Researcher: The target is the phage gp6-like head-tail connector protein from Peptostreptococcaceae: MASTFINKDEILRKIKLLLSIKSDDYDEKLKYLIDLITDEVSIYTNISNSKLPSQIENIIVDICTKYLKVNNFGIEDIAVSDTKSIKRGDTAIEFNTSNILTTMKSVGYIEQELKLLNHFKRVKMR

The starting minibinder is: QSARRMRRLRRRLRRNKRRIKRMKSPRARRIAERHLKKGEKLGLSSEELLFIAQHLLIIIIFKGDEDDDDQ

Predicted complex (target, then binder):
């Protein structure tokens, strides 16, 4: 618990809890996503993957869960939940299956998380 | 209809793979290519792979200072 760096096993546990994923059947795909997002955060912040501070852990969890709500990777538990949430109406016009990629294009869906990561980003002089 | 959509997705995926190969940062390029290769081994669909490729490209562009030159 008193970890200095992010803990990918804890990230997996938190994602499964937040998205109500009860089976271990999807762990390989979830670990793939965690590795992907962690590396993206590492690129974004200029901090080595193995040295990402533990304060970033929940930011990674948030990015992963938002990513899975946009593209669920065939994880049925998420698909059922997302369908109900999305179909409750505020995205009926904007959201359709062919527009998932357009939504990602702007990274607007994770803008808040990117703003939080800026606090950790190493300064780069242009 | 379905075949036409799949051809479009595969074409877009190929275009984004070319964009990844042209990234200036060798580190970002290696990471992006590794994840696409892993996704293919996991059996992800063309739509899923396109989503991953676009996410990687957007993060690098949104960072806004990956002109590395590296030195």
């Amino acid at each position: 618990m008193a970890s200095t760096f992010i803990n990918k096993d804890e990230i997996l546990r938190k994602i499964k809890l937040l998205l109500s994923i009860k089976s271990d059947d999807y762990d390989e795909k979830l670990k793939y996503l965690i590795d992907l997002i962690t590396d993206e955060v590492s690129i974004y912040t200029n901090i080595s993957n193995s040295k990402l501070p533990s304060q970033i852990e929940n930011i990674i969890v948030d990015i992963c869960t938002k990513y899975l709500k946009v593209n669920n990777f065939g994880i049925e538990d998420i698909a059922v939940s997302d369908t109900k949430s999305i179909k409750r109406g505020d995205t009926a016009i904007e959201f359709n299956t062919s527009n998932i990629l357009t939504t990602m294009k702007s990274v607007g869906y994770i803008e808040q998380e990117l703003k939080l990561l800026n606090h950790f980003k190493r300064v780069k002089m242009r | 209809q379905s075949a036409r959509r799949m051809r479009r997705l595969r074409r877009r995926l190929r275009r984004n793979k070319r964009r990844i190969k042209r990234m200036k940062s060798p580190r970002a390029r290696r990471i992006a290519e590794r994840h696409l290769k892993k996704g293919e081994k996991l059996g992800l669909s063309s739509e899923e792979l396109l989503f991953i490729a676009q996410h990687l490209l957007i993060i690098i562009i949104f960072k806004g200072d990956e002109d590395d030159d590296d030195q």

Modeller: All structures and binding effects here are computed, with nothing measured in an assay.

Researcher: What happens with binder arginine 12 to phenylalanine and aspartate 65 to serine? Arg12 grazes target Leu101, and Asp65 rests against target Lys124.

Modeller: Computed binding goes down, so the starting design remains the parent, the one we build on. The binder shifts and Phe12 meets target Thr103, but Ser65 has no lasting partner. Losing a negative charge beside the lysine may contribute.

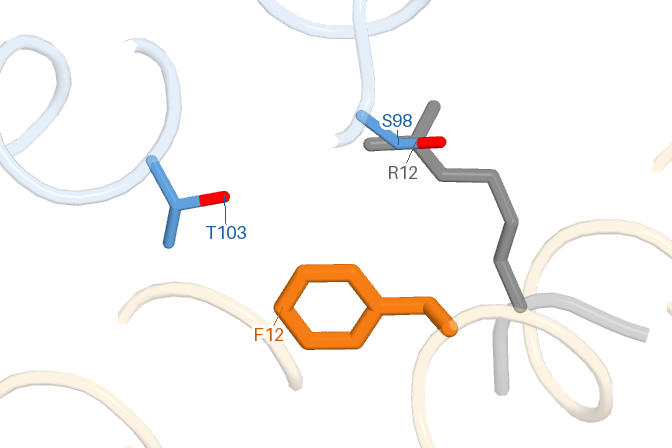
Arginine 12 to phenylalanine near target Ser98 and Thr103, with the parent overlaid on the new pose, the old side chain gray, the new orange and the target blue. These views use one predicted model apiece and draw its polar contacts as dashes; some don't hold up in repeat predictions, and the text doesn't count them.

Researcher: And phenylalanine 51 to leucine with phenylalanine 62 to tyrosine? Phe51 sits among target Tyr67, Val70, Asn71, Ile100 and Met104; Phe62 touches target Tyr44, Val107 and Leu114.

Modeller: The prediction is essentially level, and the parent stays. Leu51 trades target Val70 for Leu101, while Tyr62 loses target Tyr44. Both patches seem to accept these similar side chains.

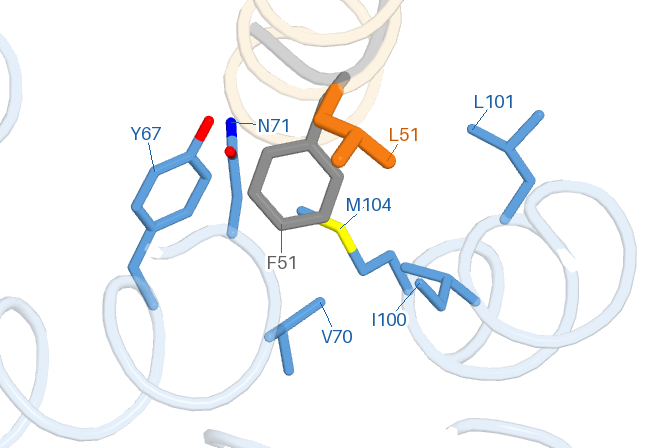
Phenylalanine 51 to leucine among target Tyr67, Val70, Asn71, Ile100, Leu101 and Met104.

Researcher: How about arginine 27 to methionine and glycine 64 to leucine? Arg27 hydrogen-bonds to target Ser42; Gly64, in a loop, has no regular contact.

Modeller: The modelled interaction gets weaker, and both are dropped. In a shifted pose, Met27 only brushes target Ile43 and Leu64 finds no partner. The lost hydrogen bond or a stiffer loop could be responsible.

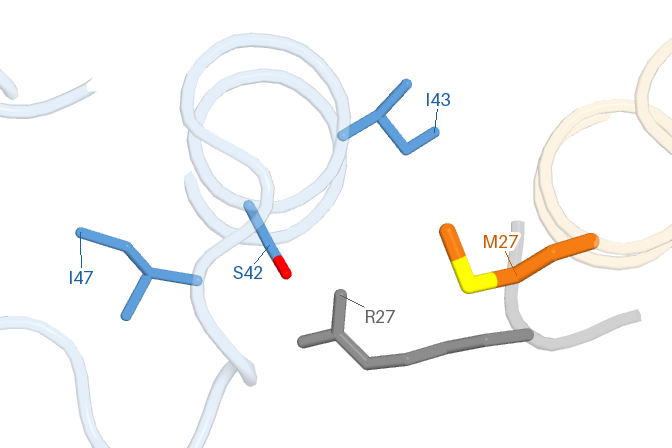
Arginine 27 to methionine near target Ser42, Ile43 and Ile47.

Researcher: What of leucine 44 to arginine and glutamate 48 to glutamine? They lie against target Tyr32 and Phe73, respectively.

Modeller: This design falls far behind in the prediction and is discarded. It has no reliable placement, so its contacts are unknown. Putting a charge on hydrophobic position 44 is one possible cause.

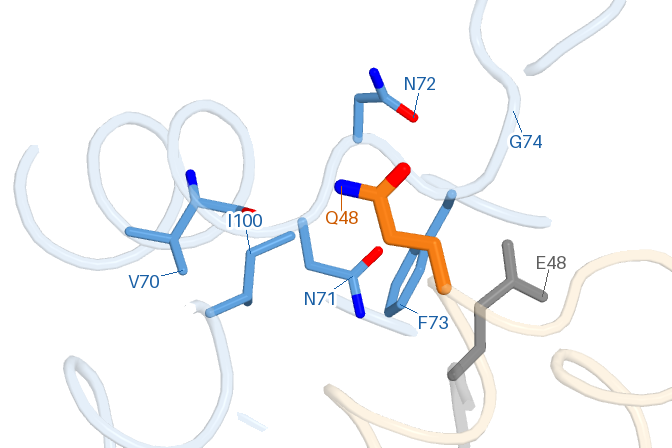
Glutamate 48 to glutamine, overlaid on the parent's pose near target Val70, Asn71, Phe73 and Ile100.

Researcher: Take leucine 56 to alanine and lysine 63 to isoleucine. Leu56 contacts target Leu36 and Glu40, and Lys63 touches target Ile43.

Modeller: It is expected to be a much weaker binder, so the parent stands. The model cannot settle on a bound arrangement. Alanine may leave a hollow where leucine fitted, though the substitution at 63 could also matter.

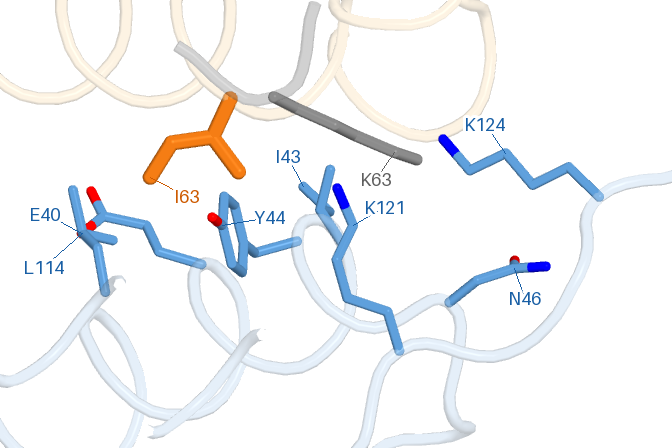
Lysine 63 to isoleucine near target Ile43, Tyr44, Lys121 and Lys124.

Researcher: What about glutamate 48 to tryptophan, beside target Phe73, with aspartate 65 to glutamate, beside target Lys124?

Modeller: The pair is computed to be unfavorable and isn't kept. Trp48 adds a hydrogen bond to target Asn71, but binder Phe51 loses target Val70. Glu65 loses the lysine despite retaining its charge, so side-chain length may matter there.

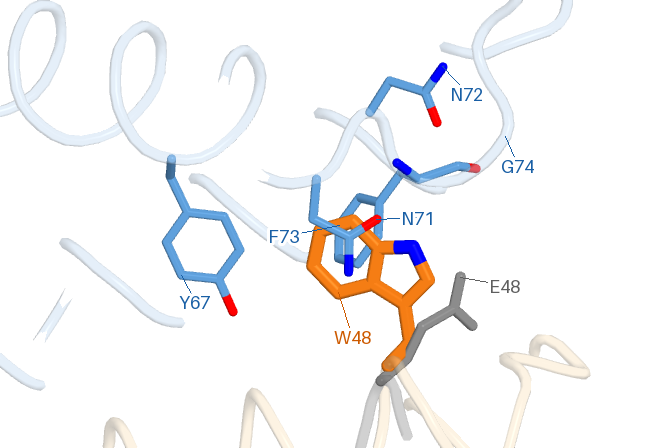
Glutamate 48 to tryptophan beside target Tyr67, Asn71 and Phe73.

Researcher: Consider lysine 38 to tyrosine and isoleucine 52 to phenylalanine. Both touch target Tyr32, and Ile52 also meets target Leu36 and Phe73.

Modeller: Computed binding drops sharply, leaving the parent in place. Tyr38 stays on target Tyr32 and Phe52 additionally reaches target Leu33, but the binder moves and its His55 loses a hydrogen bond to target Tyr109. The added rings may be too bulky for the original fit.

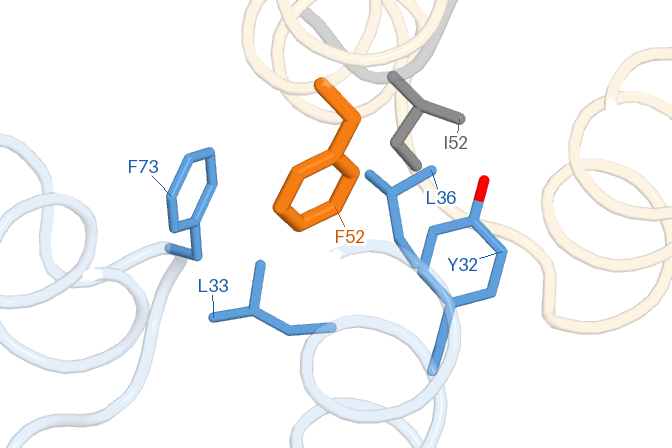
Isoleucine 52 to phenylalanine among target Tyr32, Leu33, Leu36 and Phe73, with the parent overlaid on the new pose.

Researcher: How do histidine 35 to methionine and glutamine 54 to threonine fare? His35 contacts target Asp35 and Leu36, and hydrogen-bonds to target Asp39 and, through backbone, Tyr32. Gln54 touches target Leu101.

Modeller: The modelled interaction gets stronger, and this becomes the parent. Met35 gives up the bond to target Asp39 but now lies against target Tyr32. The pose adjusts, with Thr54 meeting target Phe95. Flexible, nonpolar methionine plausibly suits the tyrosine and leucine surface, though either substitution could supply the gain.

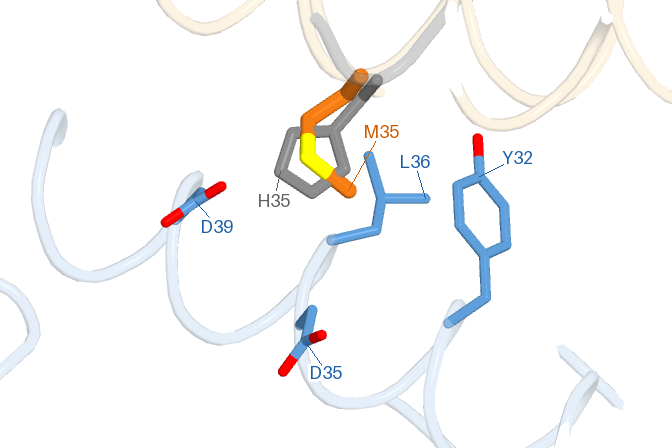
Histidine 35 to methionine beside target Tyr32, Asp35, Leu36 and Asp39.

Researcher: Now alanine 28 to leucine and isoleucine 31 to histidine? Both touch target Ile43, and Ile31 also meets target Asp39.

Modeller: They come out far behind in the prediction and are set aside. Leu28 keeps its contact and His31 hydrogen-bonds to target Glu40, but binder Arg27 loses target Ser42 and binder Ile59 loses target Tyr44. Crowding around target Ile43 is a likely explanation.

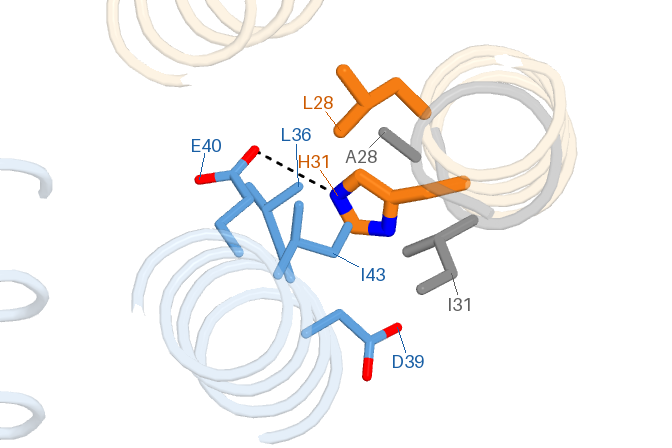
Isoleucine 31 to histidine and alanine 28 to leucine near target Leu36, Asp39, Glu40 and Ile43.

Researcher: And asparagine 16 to leucine with phenylalanine 51 to tyrosine? Asn16 makes no consistent contact; Phe51 now touches target Tyr67, Val70, Asn71 and Phe73.

Modeller: Predicted binding is much weaker, so neither carries forward. Leu16 stays unengaged, and Tyr51 loses target Phe73. Burying a hydroxyl could be costly, but the contacts hardly explain so large a drop.

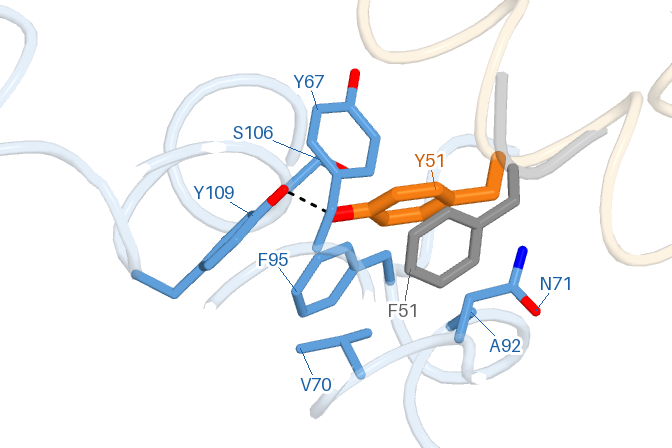
Phenylalanine 51 to tyrosine near target Tyr67, Val70, Asn71, Phe95 and Tyr109.

Researcher: What about lysine 38 to arginine and isoleucine 58 to alanine? Lys38 lies on target Tyr32, and Ile58 on target Thr103 and Met104.

Modeller: This is expected to be a stronger binder and takes over as the parent. Arg38 keeps the tyrosine and adds a salt bridge to target Asp35. Ala58 sits against target Thr103 and Val107, while binder Arg12 and Arg19 gain target Phe95 and Thr103, respectively. Arginine's reach and alanine's compactness may both help.

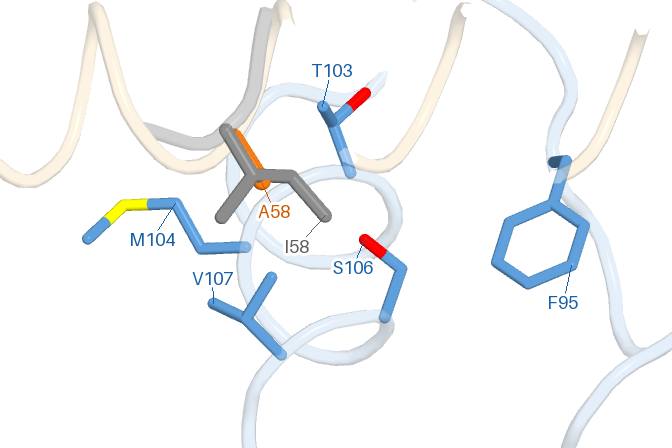
Isoleucine 58 to alanine near target Phe95, Thr103, Met104 and Val107.

Researcher: Next is arginine 19 to leucine with lysine 63 to tryptophan. Arg19 hydrogen-bonds to target Thr103 and the Thr97 backbone. Lys63 touches target Ile43 and Tyr44, with a backbone hydrogen bond to target Lys121.

Modeller: Computed binding goes down, and the parent is retained. Leu19 disengages, while Trp63 lies against target Tyr44, Val107, Glu111 and Leu114. That packing apparently cannot replace the lost hydrogen bonds.

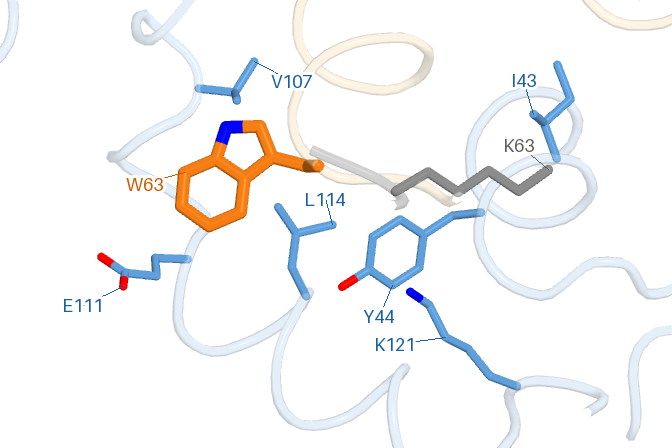
Lysine 63 to tryptophan among target Ile43, Tyr44, Val107, Glu111, Leu114 and Lys121.

Researcher: How about leucine 42 to isoleucine and phenylalanine 51 to leucine? Leu42 touches target Glu28, Lys29 and Tyr32; Phe51 touches target Tyr67, Val70, Asn71 and Phe95.

Modeller: Predicted binding barely changes, so the parent stays. The pose shifts, Ile42 loses target Lys29, and Leu51 contacts target Asn71, Ile100, Leu101 and Met104. Leucine again seems to find alternative hydrophobic partners.

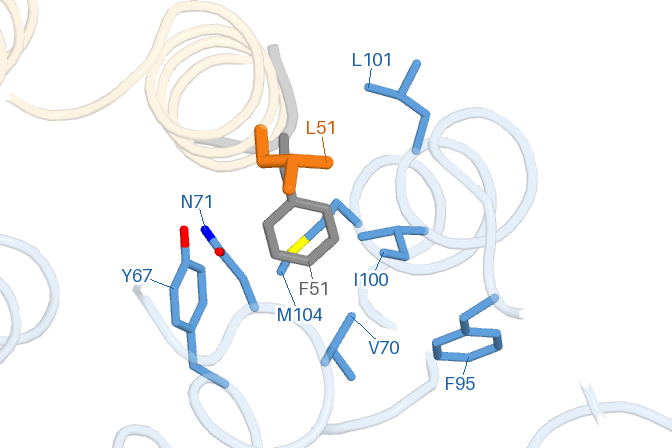
Phenylalanine 51 to leucine among target Tyr67, Val70, Asn71, Phe95, Ile100, Leu101 and Met104.

Researcher: And glutamate 48 to histidine with isoleucine 61 to alanine? Glu48 rests on target Phe73, and Ile61 on target Met104.

Modeller: The modelled interaction weakens, and the pair is dropped. His48 keeps its partner, while Ala61 meets target Phe95 and Ile100 instead. Binder Arg12 and Arg15 gain salt bridges to target Glu94, but these may not offset binder Leu44 losing target Phe73 and binder Arg19 losing target Thr103.

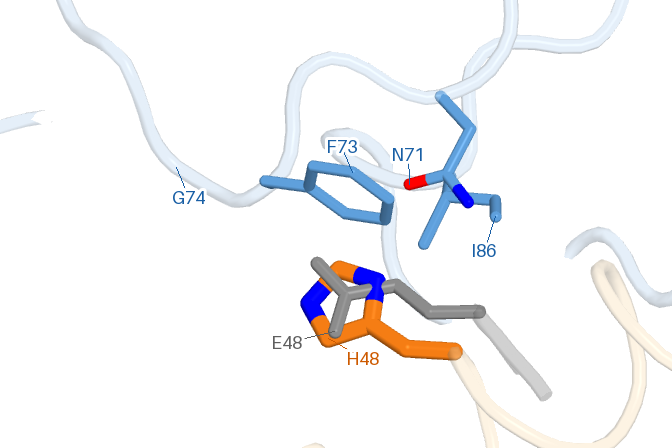
Glutamate 48 to histidine near target Asn71, Phe73, Gly74 and Ile86.

Researcher: What of leucine 42 to serine, at target Glu28, Lys29 and Tyr32, with glutamate 48 to aspartate, at target Phe73?

Modeller: The design comes out about even in the prediction and doesn't replace the parent. The binder's Ser42 loses its hold, while Asp48 keeps target Phe73 and forms a salt bridge with target Arg88. Loss and gain may cancel, or both may be minor.

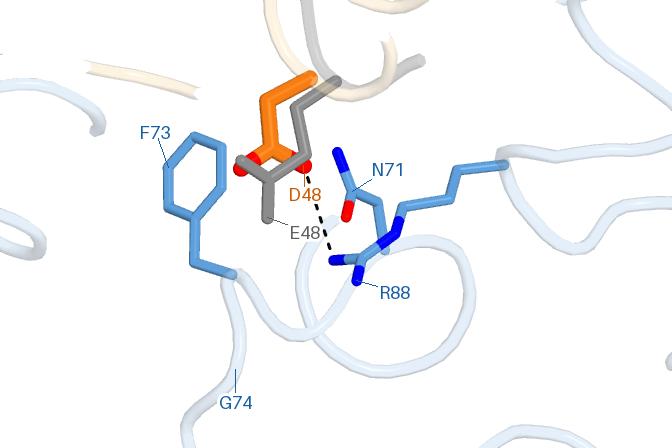
Glutamate 48 to aspartate near target Asn71, Phe73, Gly74 and Arg88.

Researcher: How do arginine 15 to tyrosine and isoleucine 59 to tyrosine do? Arg15 hydrogen-bonds to target Thr97; Ile59 nestles among target Glu40, Tyr44, Val107 and Leu114.

Modeller: They are computed to be unfavorable and aren't adopted. Tyr15 only skims target Thr97, and Tyr59 exchanges target Tyr44 and Val107 for Ile110. The binder shifts, perhaps because the ring outgrows the isoleucine's space.

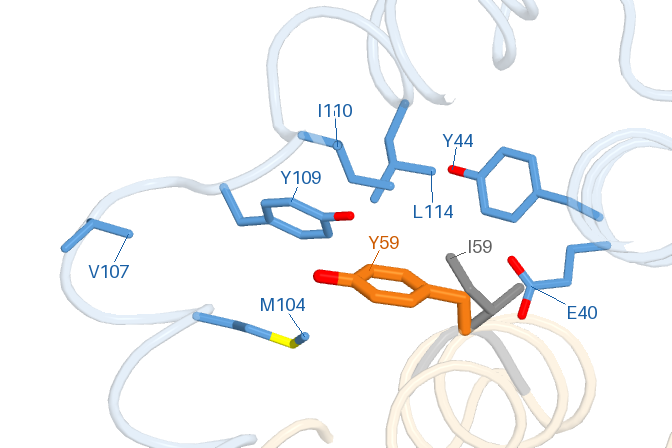
Isoleucine 59 to tyrosine among target Glu40, Tyr44, Val107, Ile110 and Leu114.

Researcher: Which design is best overall?

Modeller: The one carrying Met35, Arg38, Thr54 and Ala58, which is far ahead of the start in the prediction and has a confidently modelled interface: QSARRMRRLRRRLRRNKRRIKRMKSPRARRIAERMLKRGEKLGLSSEELLFIATHLLAIIIFKGDEDDDDQ

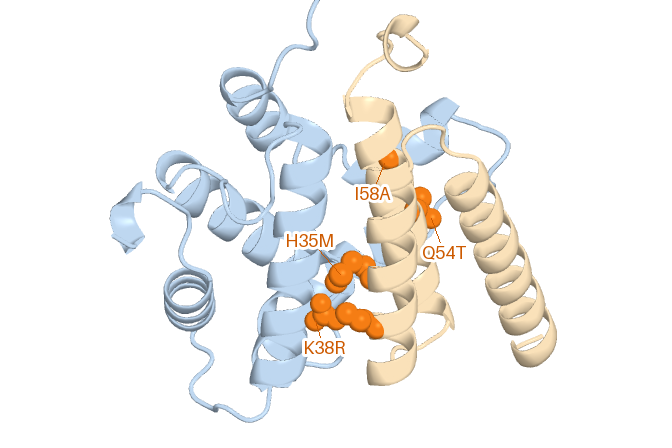
The final complex, with the target pale blue, the binder pale orange and side chains that differ from the start as orange spheres.

Researcher: So what does this target want from a binder?

Modeller: The substitutions come in pairs, so individual preferences are inferred. The predictions favor snug nonpolar packing from the binder's second and third helices and their connecting loop. Met35, Leu44, Ile52 and Leu56 cover target Tyr32, Leu36 and Phe73; Ala28 and Ile31 fit against target Ile43; and Ile59 and Phe62 meet target Leu114. Position 51 takes phenylalanine or leucine, while small residues suit 54 and 58, near target Thr103.

Polar binder residues complete the fit: Arg38 with target Asp35, Arg27 with target Ser42, Arg15 and Arg19 with target Thr97, and His55 with target Glu40 and Tyr109. The predictions also favor keeping Lys63, Asp65 and an acid at 48, whereas 42 appears tolerant.

They argue against extra bulk at 28, 31, 52 or 59, tyrosine at 51, a charge at 44, shrinking 56, and trading hydrogen-bonding arginines for hydrophobic side chains.